# A Helical Minibinder Against a DUF982 Protein

The starting design is an 87-residue minibinder that lays its second and third helices against a largely helical surface of its target, a DUF982 domain-containing protein from Phyllobacteriaceae.

Target sequence: MTSLAFLVPVPVRTNGVINDITTVREALVFLNQWPKPRRGPVYGCAVRSCNAAIAGQMTTDQARKAFVGFARIARILADSDFPLPNEANPAERSPKDRRFS

Starting design: MPSPAERRRTIRRAFRLIYEGLRLLRRKVRRAIEEGEYTEYKREIFAFLAFYLSALASLAERIERRGRDARGVLALAEDAYRAVEEA

Predicted starting complex, target first:
């Protein structure tokens, strides 16, 4: 079996119901049903990451992380204990961290 | 399978897009702060894009080190750059 299963399911809440998304293919089905007006700027990254994982170009875990990022930004990630990473804010980081790249 | 020269050109272009994407993202964060538009929603989007571009850089490094086909990571880098432009 080509395993595109997540090591840890991603719990998403829609209409008060929590559903575990357990595979890259399930994540892609979820994304394809997501309404166009609510897609936002990271939706495409999540879709393309899932397709890339199916094609063997990206790992399942990378696709999972992209899907989690989408779900958090869309406010449907059921685990409210996942705060935004501070280290991902380039303006808050000293310019020294990036000036040699 | 592309030739070694083609693979080198493709991977270099992917790296260029990734680092230009990070540079553009940094400018957008600065502008949002200066204009008083650095909302929690914007911060989450920018944090995701910074993480995503860094993950693509790590993928590109692995592809380059192993001499693999870089067209997939180039396409991902192109899409990430557009996401930064649109954010």
């Amino acid at each position: 079996m080509t395993s595109l299963a997540f090591l840890v399911p991603v719990p998403v809440r829609t209409n008060g119901v929590i559903n575990d998304i357990t595979t890259v293919r399930e994540a892609l089905v979820f994304l394809n049903q997501w309404p166009k007006p609510r897609r936002g700027p990271v939706y495409g990254c999540a879709v393309r990451s899932c397709n890339a994982a199916i094609a063997g170009q990206m790992t399942t875990d990378q696709a999972r992380k992209a899907f989690v990022g989408f779900a958090r930004i869309a406010r449907i990630l059921a685990d409210s204990d996942f705060p935004l990473p501070n280290e991902a804010n380039p303006a808050e980081r000293s310019p020294k961290d990036r000036r040699f790249s | 399978m592309p030739s070694p020269a083609e693979r080198r050109r493709t991977i270099r272009r992917a790296f260029r897009l990734i680092y230009e994407g990070l540079r553009l993202l940094r400018r957008k964060v600065r502008r949002a702060i200066e204009e008083g538009e650095y909302t929690e929603y914007k911060r989450e989007i920018f944090a995701f894009l910074a993480f995503y571009l860094s993950a693509l850089a790590s993928l590109a490094e692995r592809i380059e080190r192993r001499g693999r086909d870089a067209r997939g990571v180039l396409a991902l880098a192109e899409d990430a750059y557009r996401a930064v432009e649109e954010a």

Helix 2 supplies most of the interface. Its Phe48 lies among target Val42, Cys45, Ala66, Gly69 and Ile73. On one side, binder Tyr41 and Ile45 also meet Ile73, and binder Glu44 pairs with target Arg75. On the other, binder Phe51 rests on target Lys65, and binder Tyr52 hydrogen-bonds to target Ser49. From helix 3, Leu76 and Asp79 converge on target Arg48.

All structures here are computer models, and every effect on binding is predicted from them rather than measured. Each mutant is compared with the baseline, the best design up to that point.

## The rim and outlying positions

The L59H substitution leaves predicted binding about the same. Leu59, on binder helix 2, only grazes target Gln57, Met58 and Gln62, whereas histidine forms a hydrogen bond to the backbone of Gln57. A bond at the rim must compete with water, which may explain why it adds so little. The starting design remains the baseline.

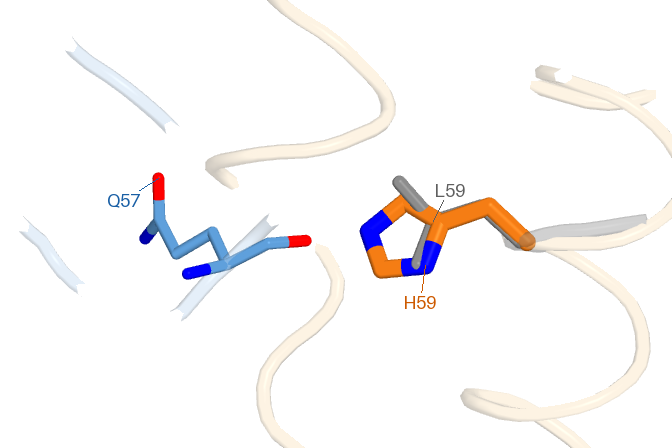
L59H beside target Gln57, with the old binder laid onto the new pose, the old side chain in gray, the new one in orange and the target residue in blue. Throughout, dashed lines are the polar contacts of just the one model drawn; the text counts only contacts that most of the models share.

A87G is predicted to be tolerated. Neither alanine nor glycine makes a lasting contact with the target from the binder's C-terminus. The pose shifts, and binder Tyr52 gains a hydrogen bond to the backbone of target Cys45, but with no net benefit, so Ala87 stays.

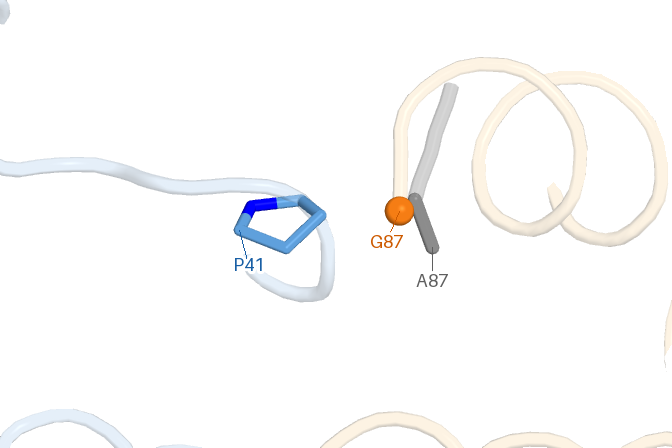
The A87G substitution, shown with target Pro41.

With R23A, on helix 1, predicted affinity again holds level. Neither side chain engages the target consistently, so removing the charge appears to cost the interface nothing. The same Tyr52 hydrogen bond appears in this mutant, and the baseline is unchanged.

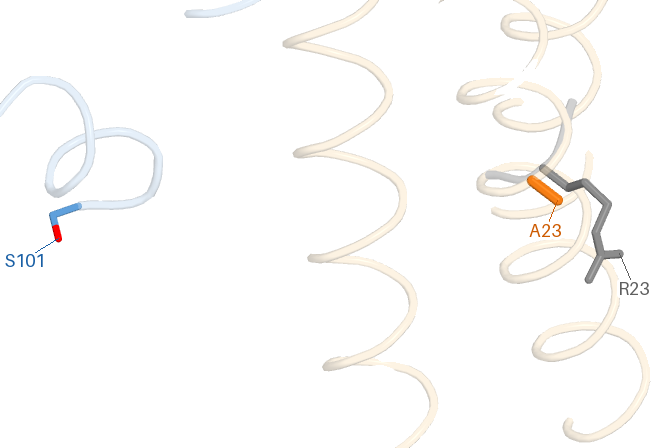
The R23A substitution, shown with target Ser101.

## Helix 2 against target Pro41 and Ile73

Predicted binding is stronger with I45V. Binder Ile45 sits against target Pro41 and Ile73, and valine keeps both partners while the pose adjusts. Both side chains are hydrophobic and branched at the beta carbon, but valine is one carbon smaller. The contacts alone do not explain the gain, although the smaller residue may let the helix settle more comfortably. This mutant becomes the baseline.

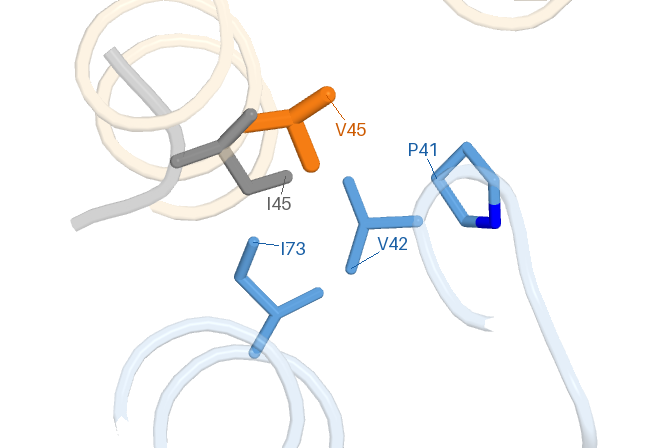
I45V among target Pro41, Val42 and Ile73.

V45Y is predicted to be severely damaging. Where valine fits against target Pro41 and Ile73, the tyrosine mutant cannot be placed reliably on the target, so its contacts are unknown. A plausible inference is that the large phenolic ring needs more room than the site offers. Val45 is retained.

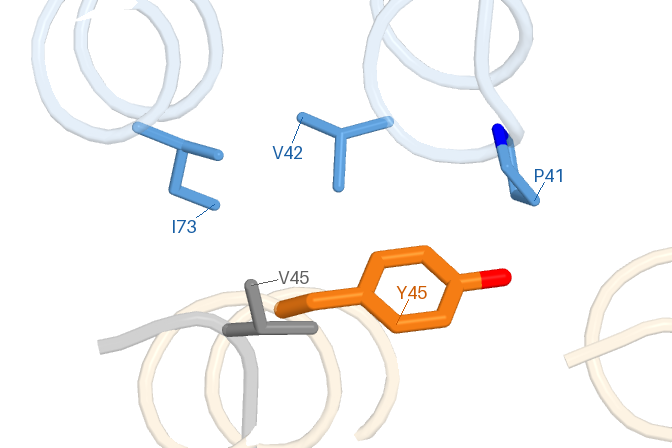
V45Y with target Pro41, Val42 and Ile73.

## The middle of helix 2

Predicted affinity rises with A55L. The methyl group of binder Ala55 scarcely reaches target Gln62, while leucine lies against it in a shifted pose. Glutamine has a polar tip, but its methylene groups offer a surface that a longer hydrophobic side chain can cover, and this probably accounts for the gain. Leu55 joins Val45 in the baseline.

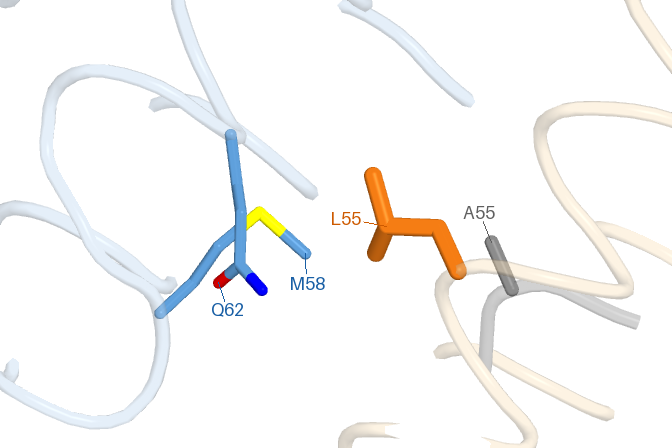
A55L beside target Met58 and Gln62.

Y52F makes little difference to predicted binding. Binder Tyr52 rests on target Cys45 and hydrogen-bonds to both its backbone and target Ser49. Phenylalanine keeps the ring contact but has no hydroxyl for those bonds, and binder Leu76 also loses touch with target Ala52. The hydroxyl thus seems to contribute little overall. With nothing gained, the baseline keeps tyrosine.

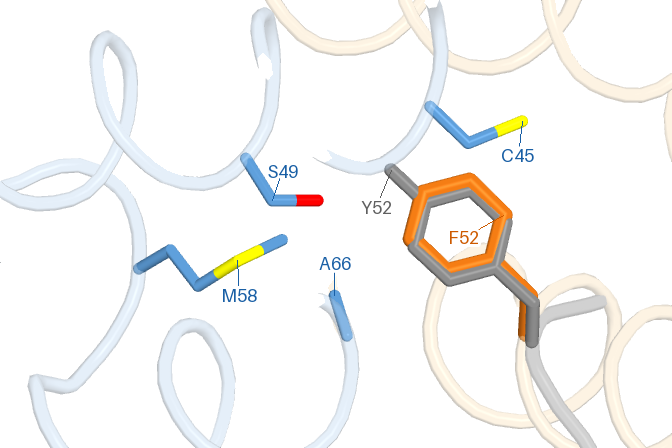
Y52F among target Cys45, Ser49, Met58 and Ala66.

## Around the target's arginines

The A75E mutant is expected to bind about as well as the baseline. On helix 3, Ala75 touches target Arg48, and glutamate turns that contact into a salt bridge. The charges are complementary, but the cost of stripping water from them may cancel their attraction. The substitution is not carried forward.

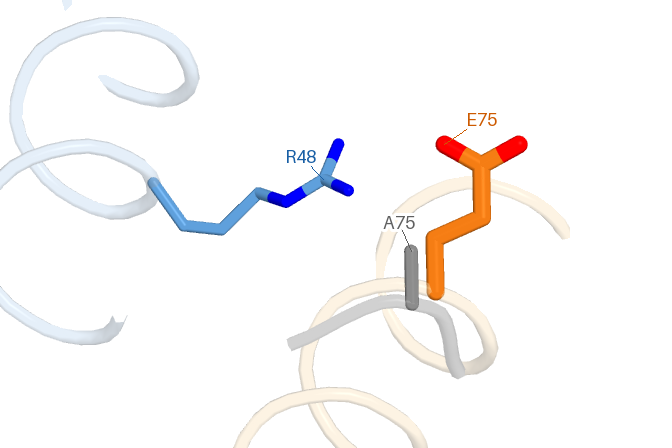
A75E next to target Arg48.

E44K, a charge reversal on helix 2, is predicted to be tolerated. Binder Glu44 forms a salt bridge with target Arg75. In a shifted pose, lysine lies along target Arg72 and brings its positive charge near Arg75. Trading attraction for repulsion at no evident cost suggests that the salt bridge matters little, or that the new packing compensates. Glu44 stays.

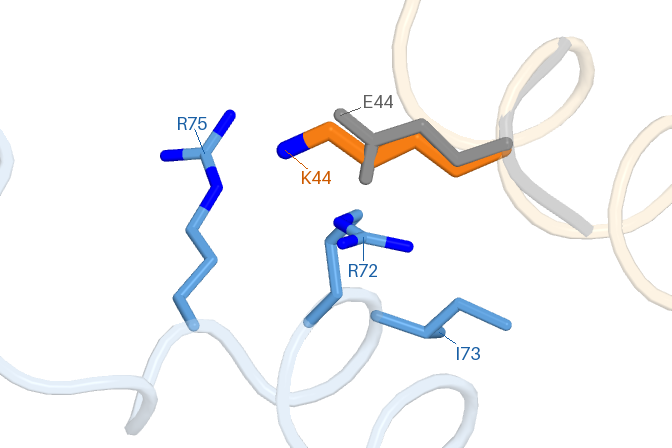
E44K with target Arg72, Ile73 and Arg75, the old binder laid onto the new pose.

Predicted affinity is essentially unchanged by Y38R. This position lies in a binder loop, where neither tyrosine nor arginine holds a contact with the target. There is apparently no interaction to lose and none gained, and the baseline stands.

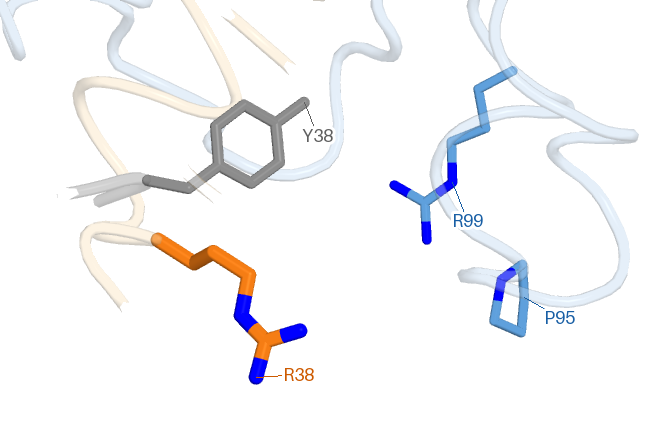
The Y38R substitution, shown with target Pro95 and Arg99.

## Helix 2 against target Val42 and Cys45

With Y52T, predicted affinity falls sharply. The short threonine has no stable target contact, so the packing on target Cys45 disappears along with the hydrogen bonds. The pose shifts, binder Leu49 leaves target Val42, and binder Leu76 leaves target Ala52 and Met58. Since phenylalanine is tolerated here, the aromatic ring is probably what matters, and a hydroxyl on a small side chain cannot stand in for it. Tyr52 is kept.

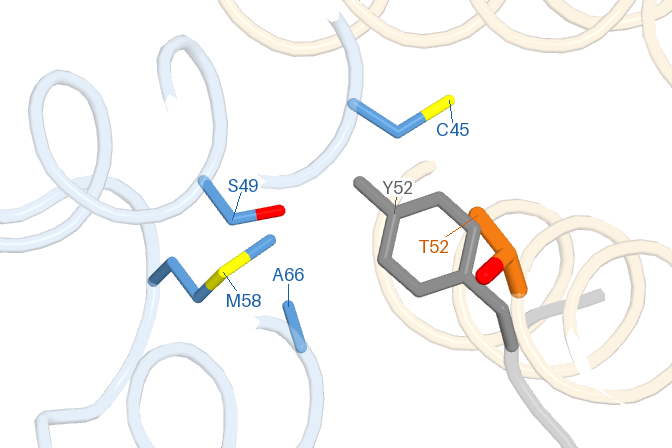
Y52T with target Cys45, Ser49, Met58 and Ala66.

The V45F mutant is expected to be a much weaker binder. Phenylalanine gives up valine's contacts with target Pro41 and Ile73 and meets target Val42 instead. As the binder moves, its Ala83 reaches Pro41, but its Leu49 parts from Val42 and its Ala75 from target Arg48. Both aromatic substitutions at position 45 fare badly, which points to bulk, more than tyrosine's hydroxyl, as the difficulty. Valine remains in place.

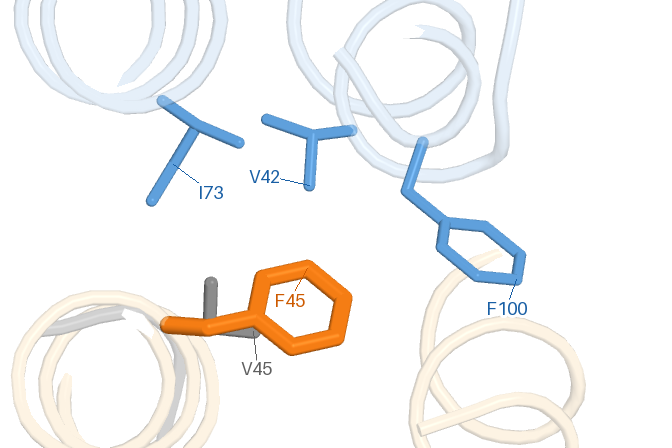
V45F with target Val42, Ile73 and Phe100, the old binder laid onto the new pose.

## Helix 3 against target Arg48, Ala52 and Met58

Predicted binding is far weaker with L76E. Binder Leu76 spans target Arg48, Ala52 and Met58, but glutamate keeps only the packing on Arg48 and forms no salt bridge with it. The pose shifts, and binder Ala75 loses its own contact with that arginine. Despite the nearby positive charge, the surface formed by Ala52 and Met58 is nonpolar and probably suits a carboxylate poorly. The substitution is dropped.

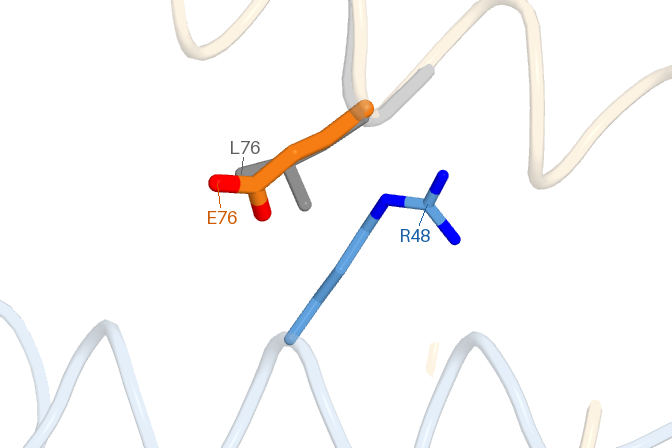
L76E beside target Arg48, with the old binder laid onto the new pose.

L76Y leaves predicted affinity near that of the baseline. Tyrosine still covers target Arg48 and Ala52, and exchanges the Met58 contact for a hydrogen bond to target Gln57. Elsewhere, binder Phe51 gains target Ala66, binder Leu55 gains Met58, and binder Arg62 bonds to the Gln57 backbone. Against this, binder Tyr52 loses its hydrogen bonds and binder Leu49 loses target Val42. The changes appear to balance, with the ring supplying nonpolar surface that glutamate lacks. Leu76 stays.

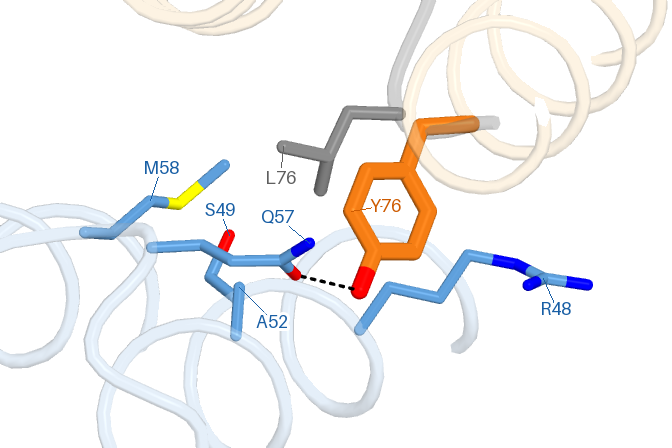
L76Y among target Arg48, Ser49, Ala52, Gln57 and Met58.

## Helix 2 along the target from Gln62 to Arg75

L55M is predicted to be tolerated. Like leucine, methionine lies against target Gln62, and it also reaches target Met58, while a shift in pose brings binder Tyr52 onto target Ala66. These additions yield no clear advantage, suggesting that either side chain is long enough to supply what alanine lacks. The baseline keeps Leu55.

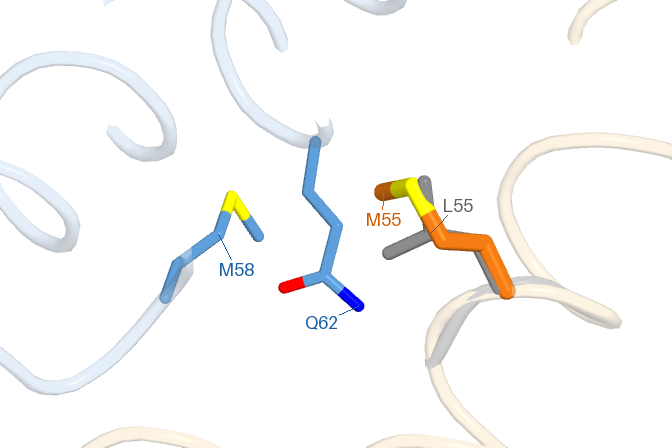
L55M beside target Met58 and Gln62, with the old binder laid onto the new pose.

The F51W mutant is expected to be a stronger binder. Binder Phe51 rests on target Lys65, and the larger indole of tryptophan extends that contact to target Ala66. Lysine's hydrocarbon stem and alanine's methyl group both suit a broad aromatic face, so wider coverage is the likely reason for the gain. Trp51 enters the baseline.

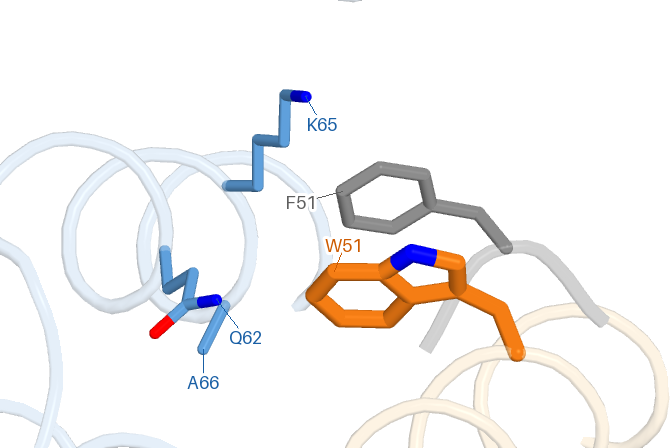
F51W with target Gln62, Lys65 and Ala66.

Predicted binding holds steady with E44L. In this baseline, binder Glu44 lies against target Arg72 and pairs with target Arg75. Leucine preserves the packing and gives up the salt bridge. Together with the lysine mutant, this suggests that a negative charge is dispensable here. The substitution is not adopted.

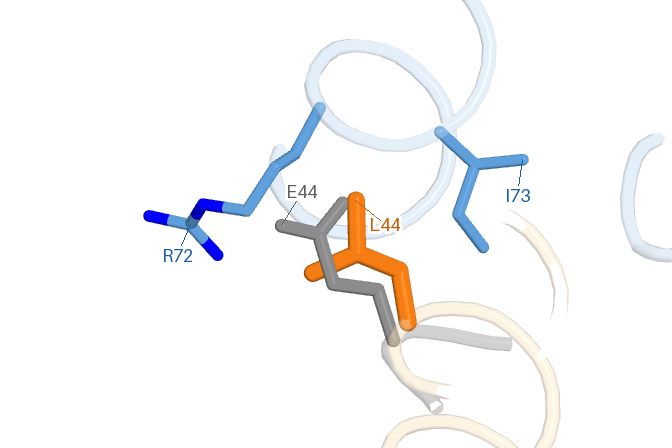
E44L beside target Arg72 and Ile73, with the old binder laid onto the new pose.

## The whole interface

The best design carries I45V, A55L and F51W, all on helix 2. Its predicted binding is much stronger than that of the starting design, and its interface is modelled with confidence.

Final design: MPSPAERRRTIRRAFRLIYEGLRLLRRKVRRAIEEGEYTEYKREVFAFLAWYLSLLASLAERIERRGRDARGVLALAEDAYRAVEEA

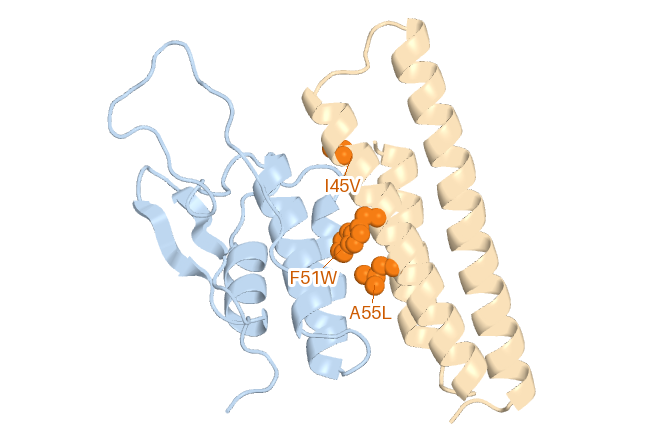
The final complex, with the target in pale blue, the binder in pale orange and the side chains that differ from the start as orange spheres.

The predictions favor a binder whose hydrophobic side chains are sized to fit this target's surface. Binder Phe48 lies at the center, with Tyr41 and Leu49 nearby and Asp79 paired with target Arg48, although no mutant tests these positions. Around them, the preferred binder residues are a compact valine at 45 against target Pro41 and Ile73, tryptophan at 51 over target Lys65 and Ala66, and tyrosine or phenylalanine at 52 on target Cys45. Binder position 55 favors leucine or methionine to reach target Gln62, and position 76 accepts leucine or tyrosine against target Arg48 and Ala52.

Added polar contacts at binder positions 59 and 75 bring no predicted gain, and the charge at 44 appears flexible. The changes to avoid are an aromatic ring at 45, a small polar residue in place of the ring at 52, and a negative charge at 76.